Engineer: The target is the HTH-type transcriptional activator CmpR from Bacillota, possibly just one domain of it: MISRYGIFCKVIETGSFTKTADIIGYSQSAVSQTIKSLEQELSTTLVNRGKDGITLTRDGEQYFPYLHSIYSAELNLNRKHSEMQGLKNSTIRIGTFITVSRFLLPEPMMAFKKKYPEVKFELQQGSYDSIERGILDGNIDFGFVNPDAVTKLETRPLLRQRLQAVLPKNHPLINEKEVTLAQLAQGPIILPDEGEYNLLLRAFQQEQLTPNIEYKVYDDYSIMSMVEQGLGISAFYDILLAKVKPDLEIREIRERPERTLSLAWHNWDTMPLAARKFIDYIVNSISS

The starting minibinder is: DDDEPSDDDVADLSEDELLDAYQDRLSSYGRDYPANLRLYAVSSSGSSSSSSSGSSYDMYTLTIDVPDDDDDAYDFWFRAMDMFVRFLYALRQ

Computed backbone of the complex, before any changes:
């Protein structure tokens, strides 16, 4: 149950009794009465009700830092209580996608589970748009994103990924130390289908190249097998190739198409404690 | 792998049938390890269902609750993730 101080802070944040009521699951009249209760206790008017919404009065501005501090202290108590309980009944809800779930998440999840054995994980695969909606609605605690694909979230860079070309052992381009996007565009290309954002396609577009795409394939290992069999050429992120070490020819791409894999959340201070701690495990697993 | 549907096995399945097939395999795998594994589809409204009426699922969720006392926990996590990833690939056929 949200306190009177939390309700007050939310009203000022949204500028609206109705929006606040919808967010916290109360009636508009209950929210309004809570604000009136605080005003009666402090013997003054804290908010103005104008045509542009709810704003602080002059006295409201004087009291706001103290009311906000009380609410922050309540949140800190709840965080401490969870910590003292070993994060019992905590579920960490993560917006993710295939390569992250397969290659990045297992190690930090196992390490975290050893320290907090009652924590549960929910891995939610969706589009970047559905992940963003889930984070904003409070159904996902944080997610993995391309920061260019989301607009309403705080993001933190996690690691830089560059594409490298992948060729069969008998391909003419193996005589080059690096390959150009123009050479790759001749194909035939087996395109990794990563969903909404494909860095290789964007790189071709930026160079005004029309790539010869013969196949679109979702499974990284299937693409590697197809390249080995001579069905075409492809490109993968350096981090993936370093872990998988396929028996294929790998070349740098001269134009160096890159992206930053990022973590995303709505608001760091309101993120559940278990999720905030687990982000540290993710960051640490990449640093080692 | 004997526990994994082949491409031919999944080519004719609807989204709901595919979800049920992979949930059944995860449940069978979970009985070999002291763990709870649940795979289900999630709509944008946050409700979950192993068999819902829509092909409009926004997200697919794997819930993992594995005891920490299993020396094979590392293999368990990777196999569970591999089954989840294979399900996601099967949806894209």
């Amino acid at each position: 149950m949200i306190s009177r101080y939390g309700i007050f802070c939310k009203v000022i944040e949204t500028g609206s009794f109705t929006k606040t009521a919808d967010i916290i699951g109360y009636s508009q009249s209950a929210v309004s009465q809570t604000i009136k209760s605080l005003e009666q206790e402090l013997s003054t008017t804290l908010v103005n009700r104008g045509k542009d919404g709810i704003t602080l009065t002059r006295d409201g501005e004087q009291y706001f830092p103290y009311l906000h501090s009380i609410y922050s202290a309540e949140l800190n108590l709840n965080r401490k209580h969870s910590e003292m309980q070993g994060l019992k009944n905590s579920t960490i809800r993560i917006g993710t996608f295939i390569t992250v779930s397969r290659f990045l998440l297992p190690e930090p999840m196992m390490a975290f589970k050893k320290k907090y054995p009652e924590v549960k994980f929910e891995l939610q695969q969706g589009s970047y748009d559905s992940i963003e909606r889930g984070i904003l609605d409070g159904n996902i605690d944080f997610g993995f994103v391309n920061p260019d694909a989301v607009t309403k979230l705080e993001t933190r860079p996690l690691l830089r990924q560059r594409l490298q070309a992948v060729l069969p052992k008998n391909h003419p381009l193996i005589n080059e130390k690096e390959v150009t996007l123009a050479q790759l565009a001749q194909g035939p290309i087996i395109l990794p289908d990563e969903g909404e954002y494909n860095l290789l396609l964007r790189a071709f577009q930026q160079e005004q190249l029309t790539p010869n795409i013969e196949y679109k394939v979702y499974d990284d290992y299937s693409i590697m097998s197809m390249v080995e069999q001579g069905l075409g050429i492809s490109a993968f992120y350096d981090i993936l190739l370093a872990k998988v070490k396929p028996d294929l020819e790998i070349r740098e791409i001269r134009e160096r198409p890159e992206r930053t894999l990022s973590l995303a959340w709505h608001n760091w201070d309101t993120m559940p404690l278990a999720a905030r701690k687990f982000i540290d495990y993710i960051v640490n697993s990449i640093s080692s | 792998d004997d526990d994994e549907p082949s491409d031919d096995d999944v080519a004719d399945l609807s989204e709901d049938e595919l979800l049920d097939a992979y949930q059944d395999r995860l449940s069978s795998y979970g009985r070999d390890y002291p763990a709870n594994l649940r795979l289900y589809a999630v709509s944008s409204s946050g409700s979950s269902s192993s068999s819902s009426s829509g092909s409009s699922y926004d997200m697919y969720t794997l819930t993992i609750d594995v005891p920490d006392d299993d020396d094979d926990a590392y293999d368990f996590w990777f196999r569970a993730m591999d089954m989840f990833v294979r399900f996601l690939y099967a949806l894209r056929q």

Analyst: All structures here are computed, and so is every verdict on whether a mutation strengthens, weakens or maintains binding; nothing is measured.

Engineer: The first variant changes the binder to have glutamine in place of Ile64, glutamate in place of Val66 and asparagine in place of Tyr89. How does it fare?

Analyst: Predicted affinity is far lower, with no reliable bound structure. In the starting design, our reference, Ile64 pairs its backbone with target Phe121, Val66's backbone hydrogen-bonds to target Lys113, and Tyr89 rests against target Tyr218. Polar replacements could keep those backbone bonds in principle, so lost hydrophobic packing may be the cause.

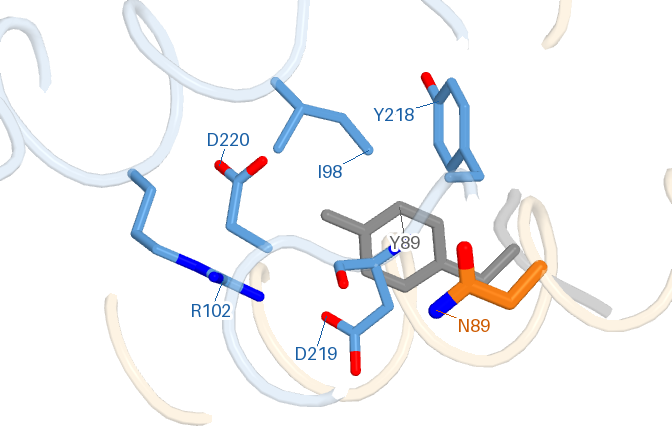
Asparagine in place of Tyr89 near target Arg102 and Tyr218, with the old side chain gray, the new one orange and target residues blue. The close-ups each come from a single predicted structure, whose polar contacts are dashed; the text follows the consensus of the predictions, so the two can differ.

Engineer: What about aspartate in place of Thr61 and tyrosine in place of Arg92?

Analyst: This scores far below the reference and has no dependable pose. Thr61, on the binder's second strand, lies against target Glu122 and Gln124, while Arg92, on its second helix, touches target Tyr218. Aspartate might repel Glu122, though either mutation could be responsible.

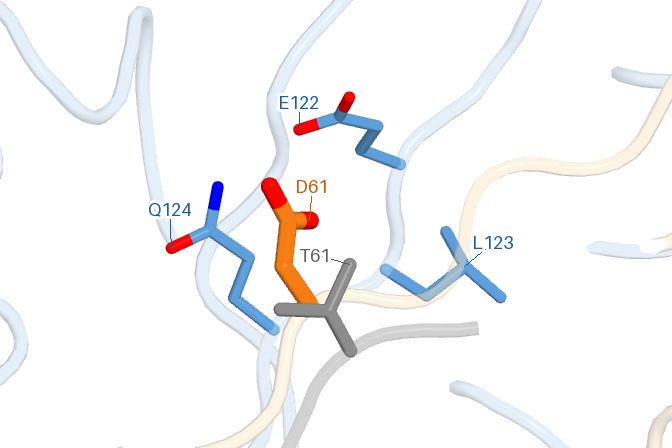
Aspartate in place of Thr61, beside target Glu122 and Gln124.

Engineer: And serine in place of Thr61, lysine in place of Leu62 and lysine in place of Arg92?

Analyst: They are predicted to impair binding severely, leaving the placement uncertain. Leu62 pairs backbone to backbone with target Leu123, and lysine may bring a charge where a nonpolar group belongs. Serine also removes a methyl from a residue contacting target Glu122 and Gln124.

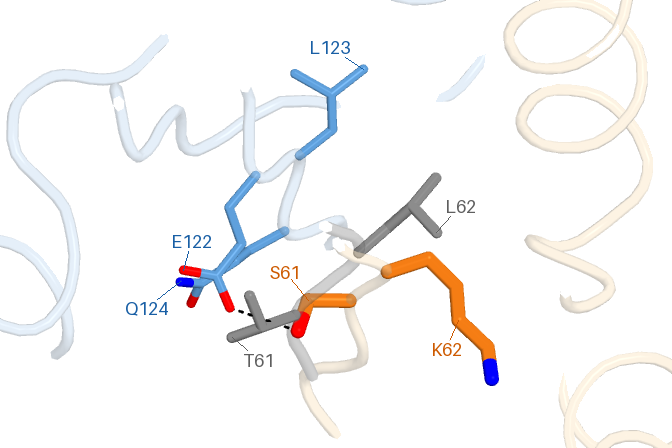
Serine in place of Thr61 and lysine in place of Leu62, with target Glu122, Leu123 and Gln124.

Engineer: What happens with glutamate in place of Met81 and isoleucine in place of Tyr89, both on the second helix?

Analyst: Predicted affinity is much lower, and no convincing complex forms. Met81 sits against target Ser101 and Leu123, where burying a carboxylate would probably be costly. Isoleucine also removes the ring that met target Tyr218.

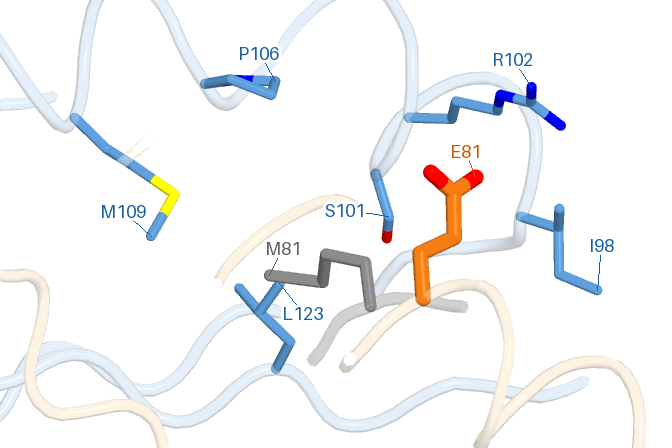
Glutamate in place of Met81, near target Ser101 and Leu123.

Engineer: On the same helix, how about tyrosine in place of Trp77 and isoleucine in place of Met81?

Analyst: The pair scores far above the reference and replaces it. Trp77 touched only target Met109, whereas tyrosine also reaches Met110, Lys113 and Phe121. Ile81 keeps target Ser101 and Leu123 and adds Pro106 and Met109, and the binder's Phe84 now meets Leu123 too. A slimmer ring and a branched side chain seem to seat the helix better on this largely hydrophobic patch, although their shares can't be separated.

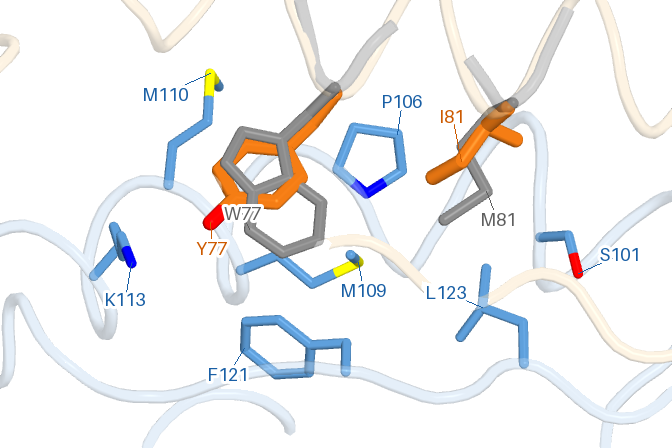
Tyrosine in place of Trp77 and isoleucine in place of Met81, with target Pro106, Met109, Met110, Phe121 and Leu123.

Engineer: From that new reference, what do asparagine in place of Asp58 and alanine in place of Leu62 do?

Analyst: They are predicted to impair binding greatly, with no trustworthy pose. Asp58 forms a salt bridge with target Arg133, which neutral asparagine cannot. Alanine could still pair with the backbone of target Leu123, but may leave a cavity where leucine stood.

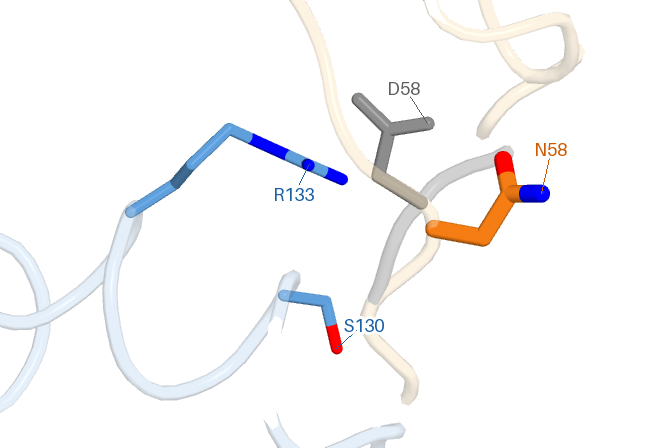
Asparagine in place of Asp58, near target Ser130 and Arg133.

Engineer: And methionine in place of Ser43 with arginine in place of Phe78?

Analyst: That scores far below the reference, and its binding mode is unresolved. Ser43, in a binder loop, hydrogen-bonds to the backbone of target Thr14, and Phe78 leans on target Pro106. Methionine lacks the hydroxyl and arginine the ring, so either loss might matter.

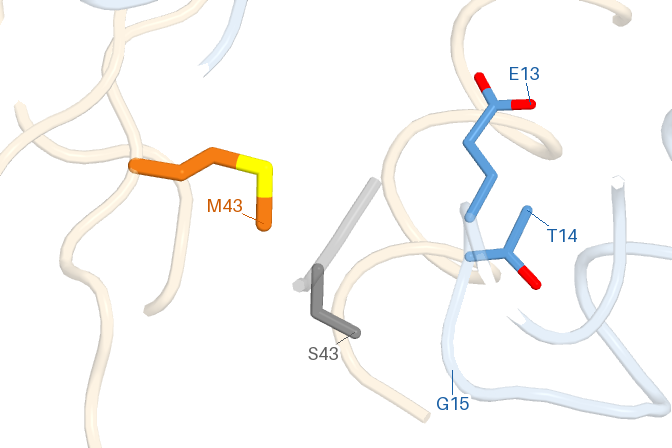
Methionine in place of Ser43, beside target Glu13, Thr14 and Gly15.

Engineer: What of methionine in place of Thr63 and lysine in place of Tyr77?

Analyst: Predicted affinity is far lower, without a credible complex. Thr63 contacts target Glu122, and Tyr77 covers target Met109, Met110, Lys113 and Phe121. Lysine would put a positive charge amid nonpolar groups and near Lys113, a plausible cause, though methionine may contribute.

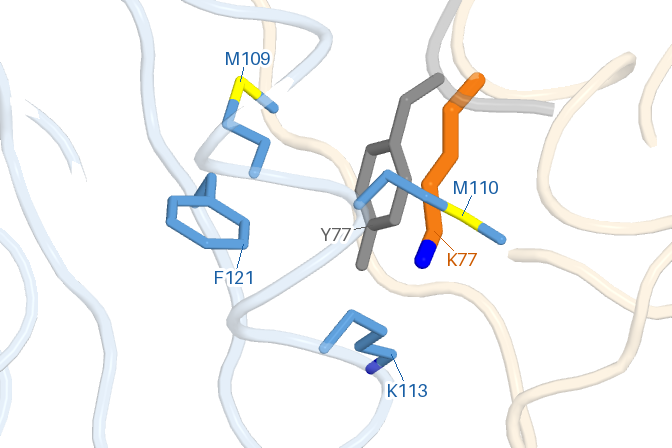
Lysine in place of Tyr77, among target Met109, Met110, Lys113 and Phe121.

Engineer: Next come glycine in place of Asp58, glutamine in place of Ile81 and lysine in place of Arg92.

Analyst: The combination is predicted to impair binding badly, and no pose is reliable. Glycine forfeits the salt bridge to target Arg133, and glutamine puts an amide against the nonpolar target residues Pro106, Met109 and Leu123. In this reference Arg92 also pairs with target Asp193 and contacts Tyr218, which lysine may not reproduce.

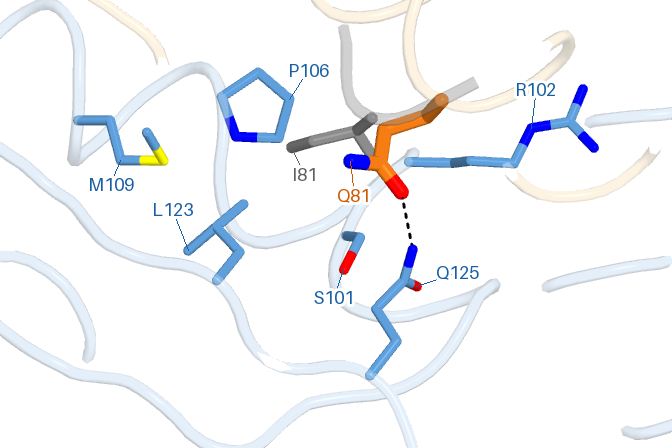
Glutamine in place of Ile81, near target Pro106, Met109 and Leu123.

Engineer: How do tyrosine in place of Val42 and valine in place of Thr61 compare?

Analyst: Predicted affinity is higher, so both are carried forward. Val42, on the binder's first strand, touched target Glu13; the longer tyrosine instead hydrogen-bonds to target Gln124. Val61 keeps threonine's branched shape and its contacts with target Glu122 and Gln124, suggesting the hydroxyl is dispensable. Nearby, the binder's Ser44 gains a hydrogen bond to target Arg133, and Asp58 one to target Ser130.

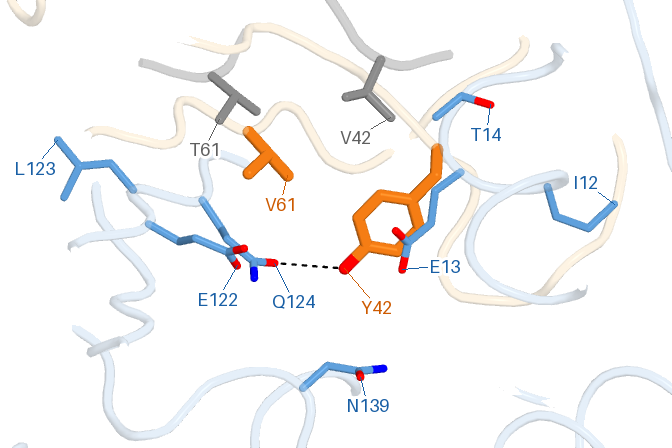
Valine in place of Thr61 and tyrosine in place of Val42, with target Glu13, Glu122 and Gln124.

Engineer: Then tyrosine in place of Asp7, glutamate in place of Tyr42 and aspartate in place of Val66?

Analyst: This variant scores far below the new reference and cannot be placed with confidence. Asp7 has no lasting target contact, so suspicion falls on the others. Glutamate removes the tyrosine that reached target Gln124, and aspartate may disturb the loop whose backbone binds target Lys113.

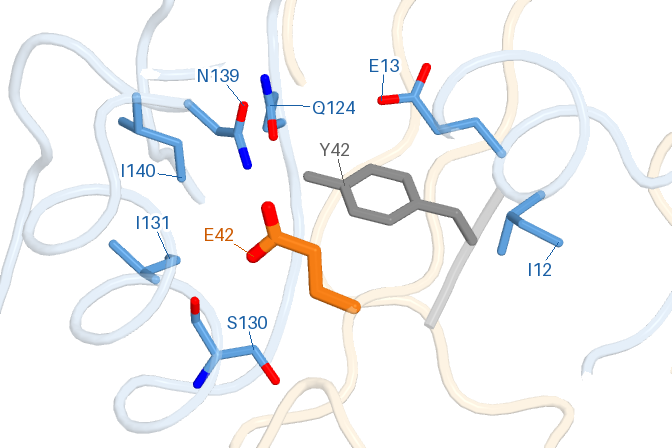
Glutamate in place of Tyr42, near target Glu13 and Gln124.

Engineer: What about leucine in place of Ser43, glutamine in place of Asp65 and aspartate in place of Val66?

Analyst: Predicted affinity is again much lower, with the pose undetermined. Ser43 no longer has a steady target contact in the reference, but Asp65 forms a salt bridge with target Lys120 that glutamine cannot. Every variant with an acid at binder position 66 has fared poorly despite target Lys113 nearby, though always alongside other mutations.

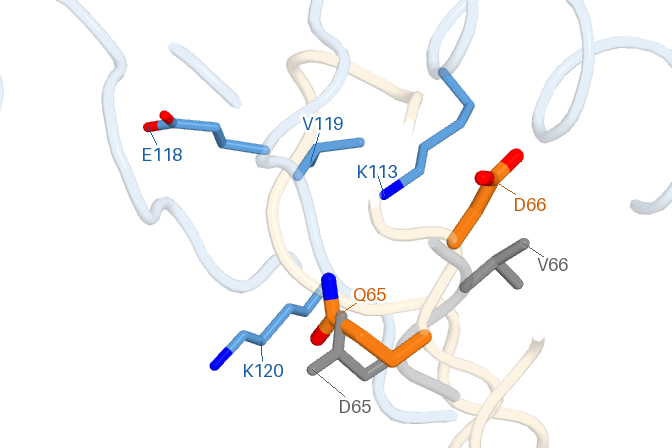
Glutamine in place of Asp65 and aspartate in place of Val66, with target Lys113 and Lys120.

Engineer: And valine in place of Asp7 with threonine in place of Ser44?

Analyst: Predicted affinity is essentially unchanged, and the reference stays. Neither residue at binder position 7 holds a target contact, and threonine keeps a hydroxyl and the hydrogen bond to target Arg133.

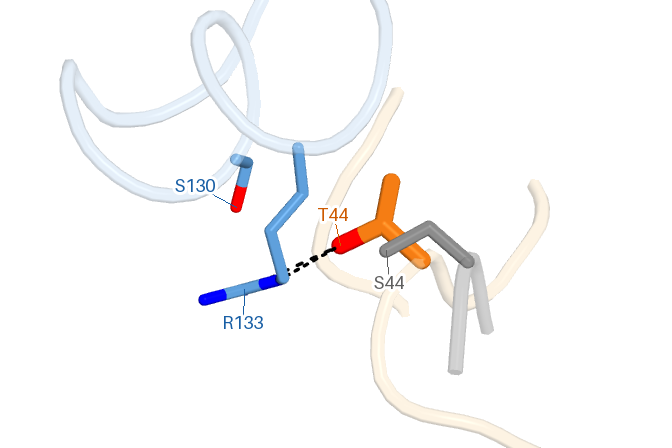
Threonine in place of Ser44, beside target Ser130 and Arg133.

Engineer: What do glutamate in place of Asp7 and arginine in place of Tyr40 bring?

Analyst: They score about level with the reference and aren't kept. Glu7 makes no steady contact. On the first strand, Arg40 trades tyrosine's packing on target Glu13 for a salt bridge with target Glu122, and the binder's Ser44 adds a hydrogen bond to target Ser130. The gains may merely offset the loss, since exposed salt bridges often contribute little.

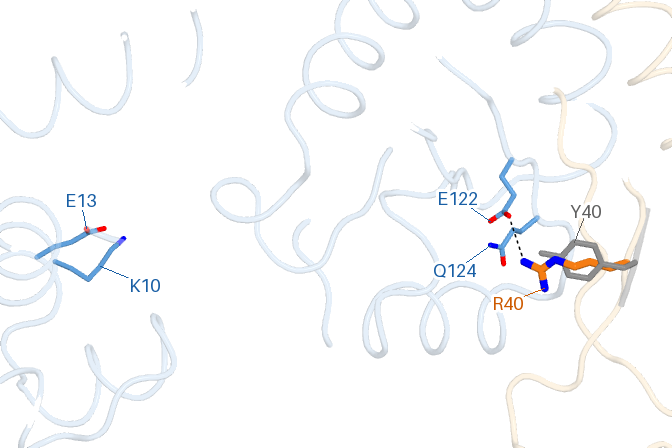
Arginine in place of Tyr40, near target Glu13 and Glu122.

Engineer: How about aspartate in place of Ser27, leucine in place of Ala73 and arginine in place of Phe78?

Analyst: These are predicted to improve binding, and the variant becomes the reference. Ala73 only grazed target Met110, while leucine packs against both Met110 and Lys113, plausibly extending the hydrophobic contact. Asp27 makes no steady contact, and Arg78 just brushes target Pro106, where Phe78 by now had no stable contact. The binder's Tyr77 gains Pro106, Thr63 switches from packing to hydrogen bonding with target Glu122, and Val85 loses target Arg102. Arg78 is tolerated here, hinting that Met43 caused the earlier drop, although the background differs.

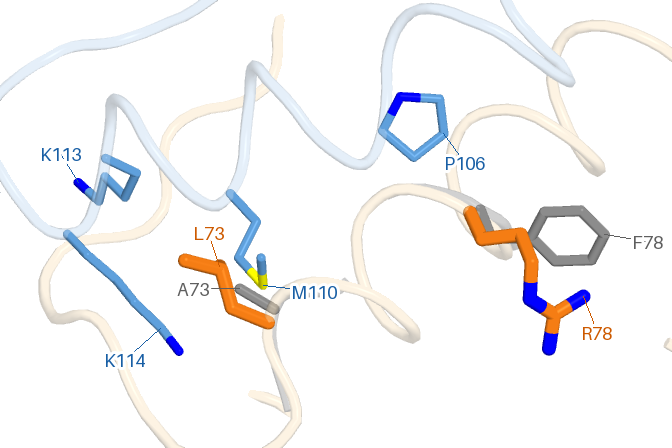
Leucine in place of Ala73 and arginine in place of Phe78, with target Pro106, Met110 and Lys113.

Engineer: What follows from phenylalanine in place of Tyr60, alanine in place of Val61 and histidine in place of Tyr77?

Analyst: Predicted affinity is lower. Phe60 preserves the backbone pairing with target Gln125, but Ala61 keeps only target Gln124, with the binder's Tyr40 now packing on Glu122. His77 retains target Met109 and loses Pro106, Met110, Lys113 and Phe121. The smaller side chains probably cover too little surface.

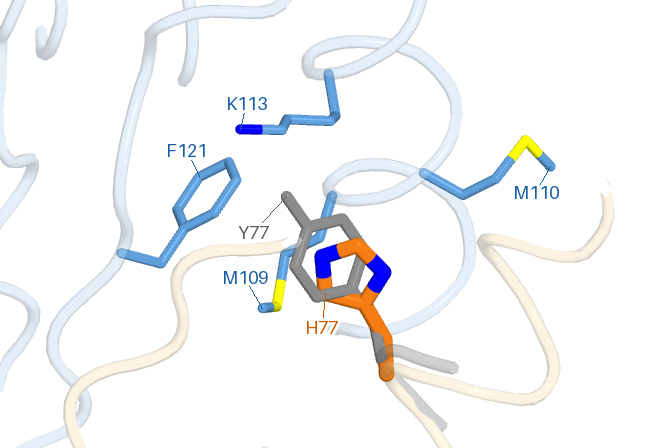
Histidine in place of Tyr77, with target Met109, Met110, Lys113 and Phe121.

Engineer: And histidine in place of Tyr60, phenylalanine in place of Thr63 and isoleucine in place of Tyr77?

Analyst: That scores far below the reference, with no believable bound arrangement. Tyr60's backbone bond to target Gln125 doesn't reveal what histidine would do. Phenylalanine cannot supply Thr63's hydrogen bond to target Glu122, and isoleucine, though hydrophobic, may be too short to span the patch Tyr77 covers.

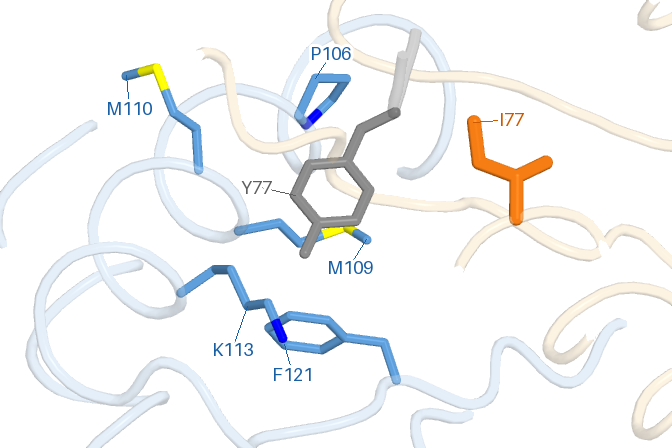
Isoleucine in place of Tyr77, near target Pro106, Met109, Met110 and Phe121.

Engineer: Which design comes out best overall?

Analyst: The one carrying Asp27, Tyr42, Val61, Leu73, Tyr77, Arg78 and Ile81, which scores far above the start and has a confidently predicted interface: DDDEPSDDDVADLSEDELLDAYQDRLDSYGRDYPANLRLYAYSSSGSSSSSSSGSSYDMYVLTIDVPDDDDDLYDFYRRAIDMFVRFLYALRQ

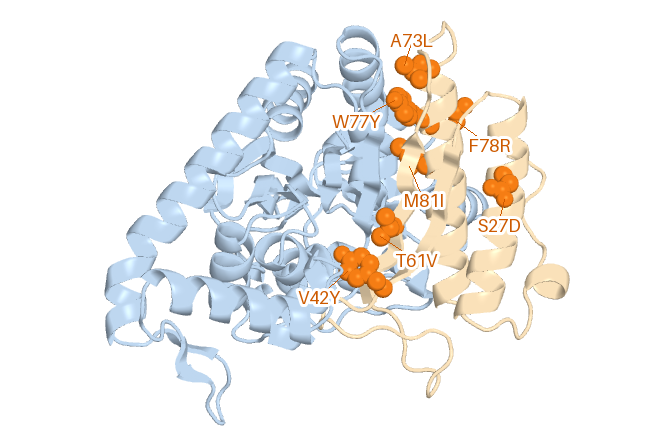
The final complex, with the target pale blue, the binder pale orange and the side chains that differ from the start as orange spheres.

Engineer: So what does this target want from a binder?

Analyst: The predictions favor a paired strand with a helix packed alongside. Binder Tyr60, Leu62 and Ile64 join backbones with target Gln125, Leu123 and Phe121. Around them, the favored design has branched Val61, hydrogen-bonding Tyr42 and Thr63, a hydroxyl at position 44, and Asp58 and Asp65 facing target Arg133 and Lys120.

On the binder's helix, the predictions favor Leu73, Tyr77 and Ile81 over the target's hydrophobic patch of Pro106, Met109, Met110, Phe121 and Leu123. Fit seems to matter more than bulk at position 77, where variants with tryptophan, histidine, lysine or isoleucine all score below their tyrosine counterparts. Further along, binder Asp82 pairs with target Arg102, and Tyr89 and Arg92 meet target Tyr218.

The predictions argue against polar or charged residues at binder position 81, acids at 61 or 66, replacing Leu62 or Tyr89, and neutralizing Asp58 or Asp65. Every variant combines several mutations, so these preferences for single positions remain inferences.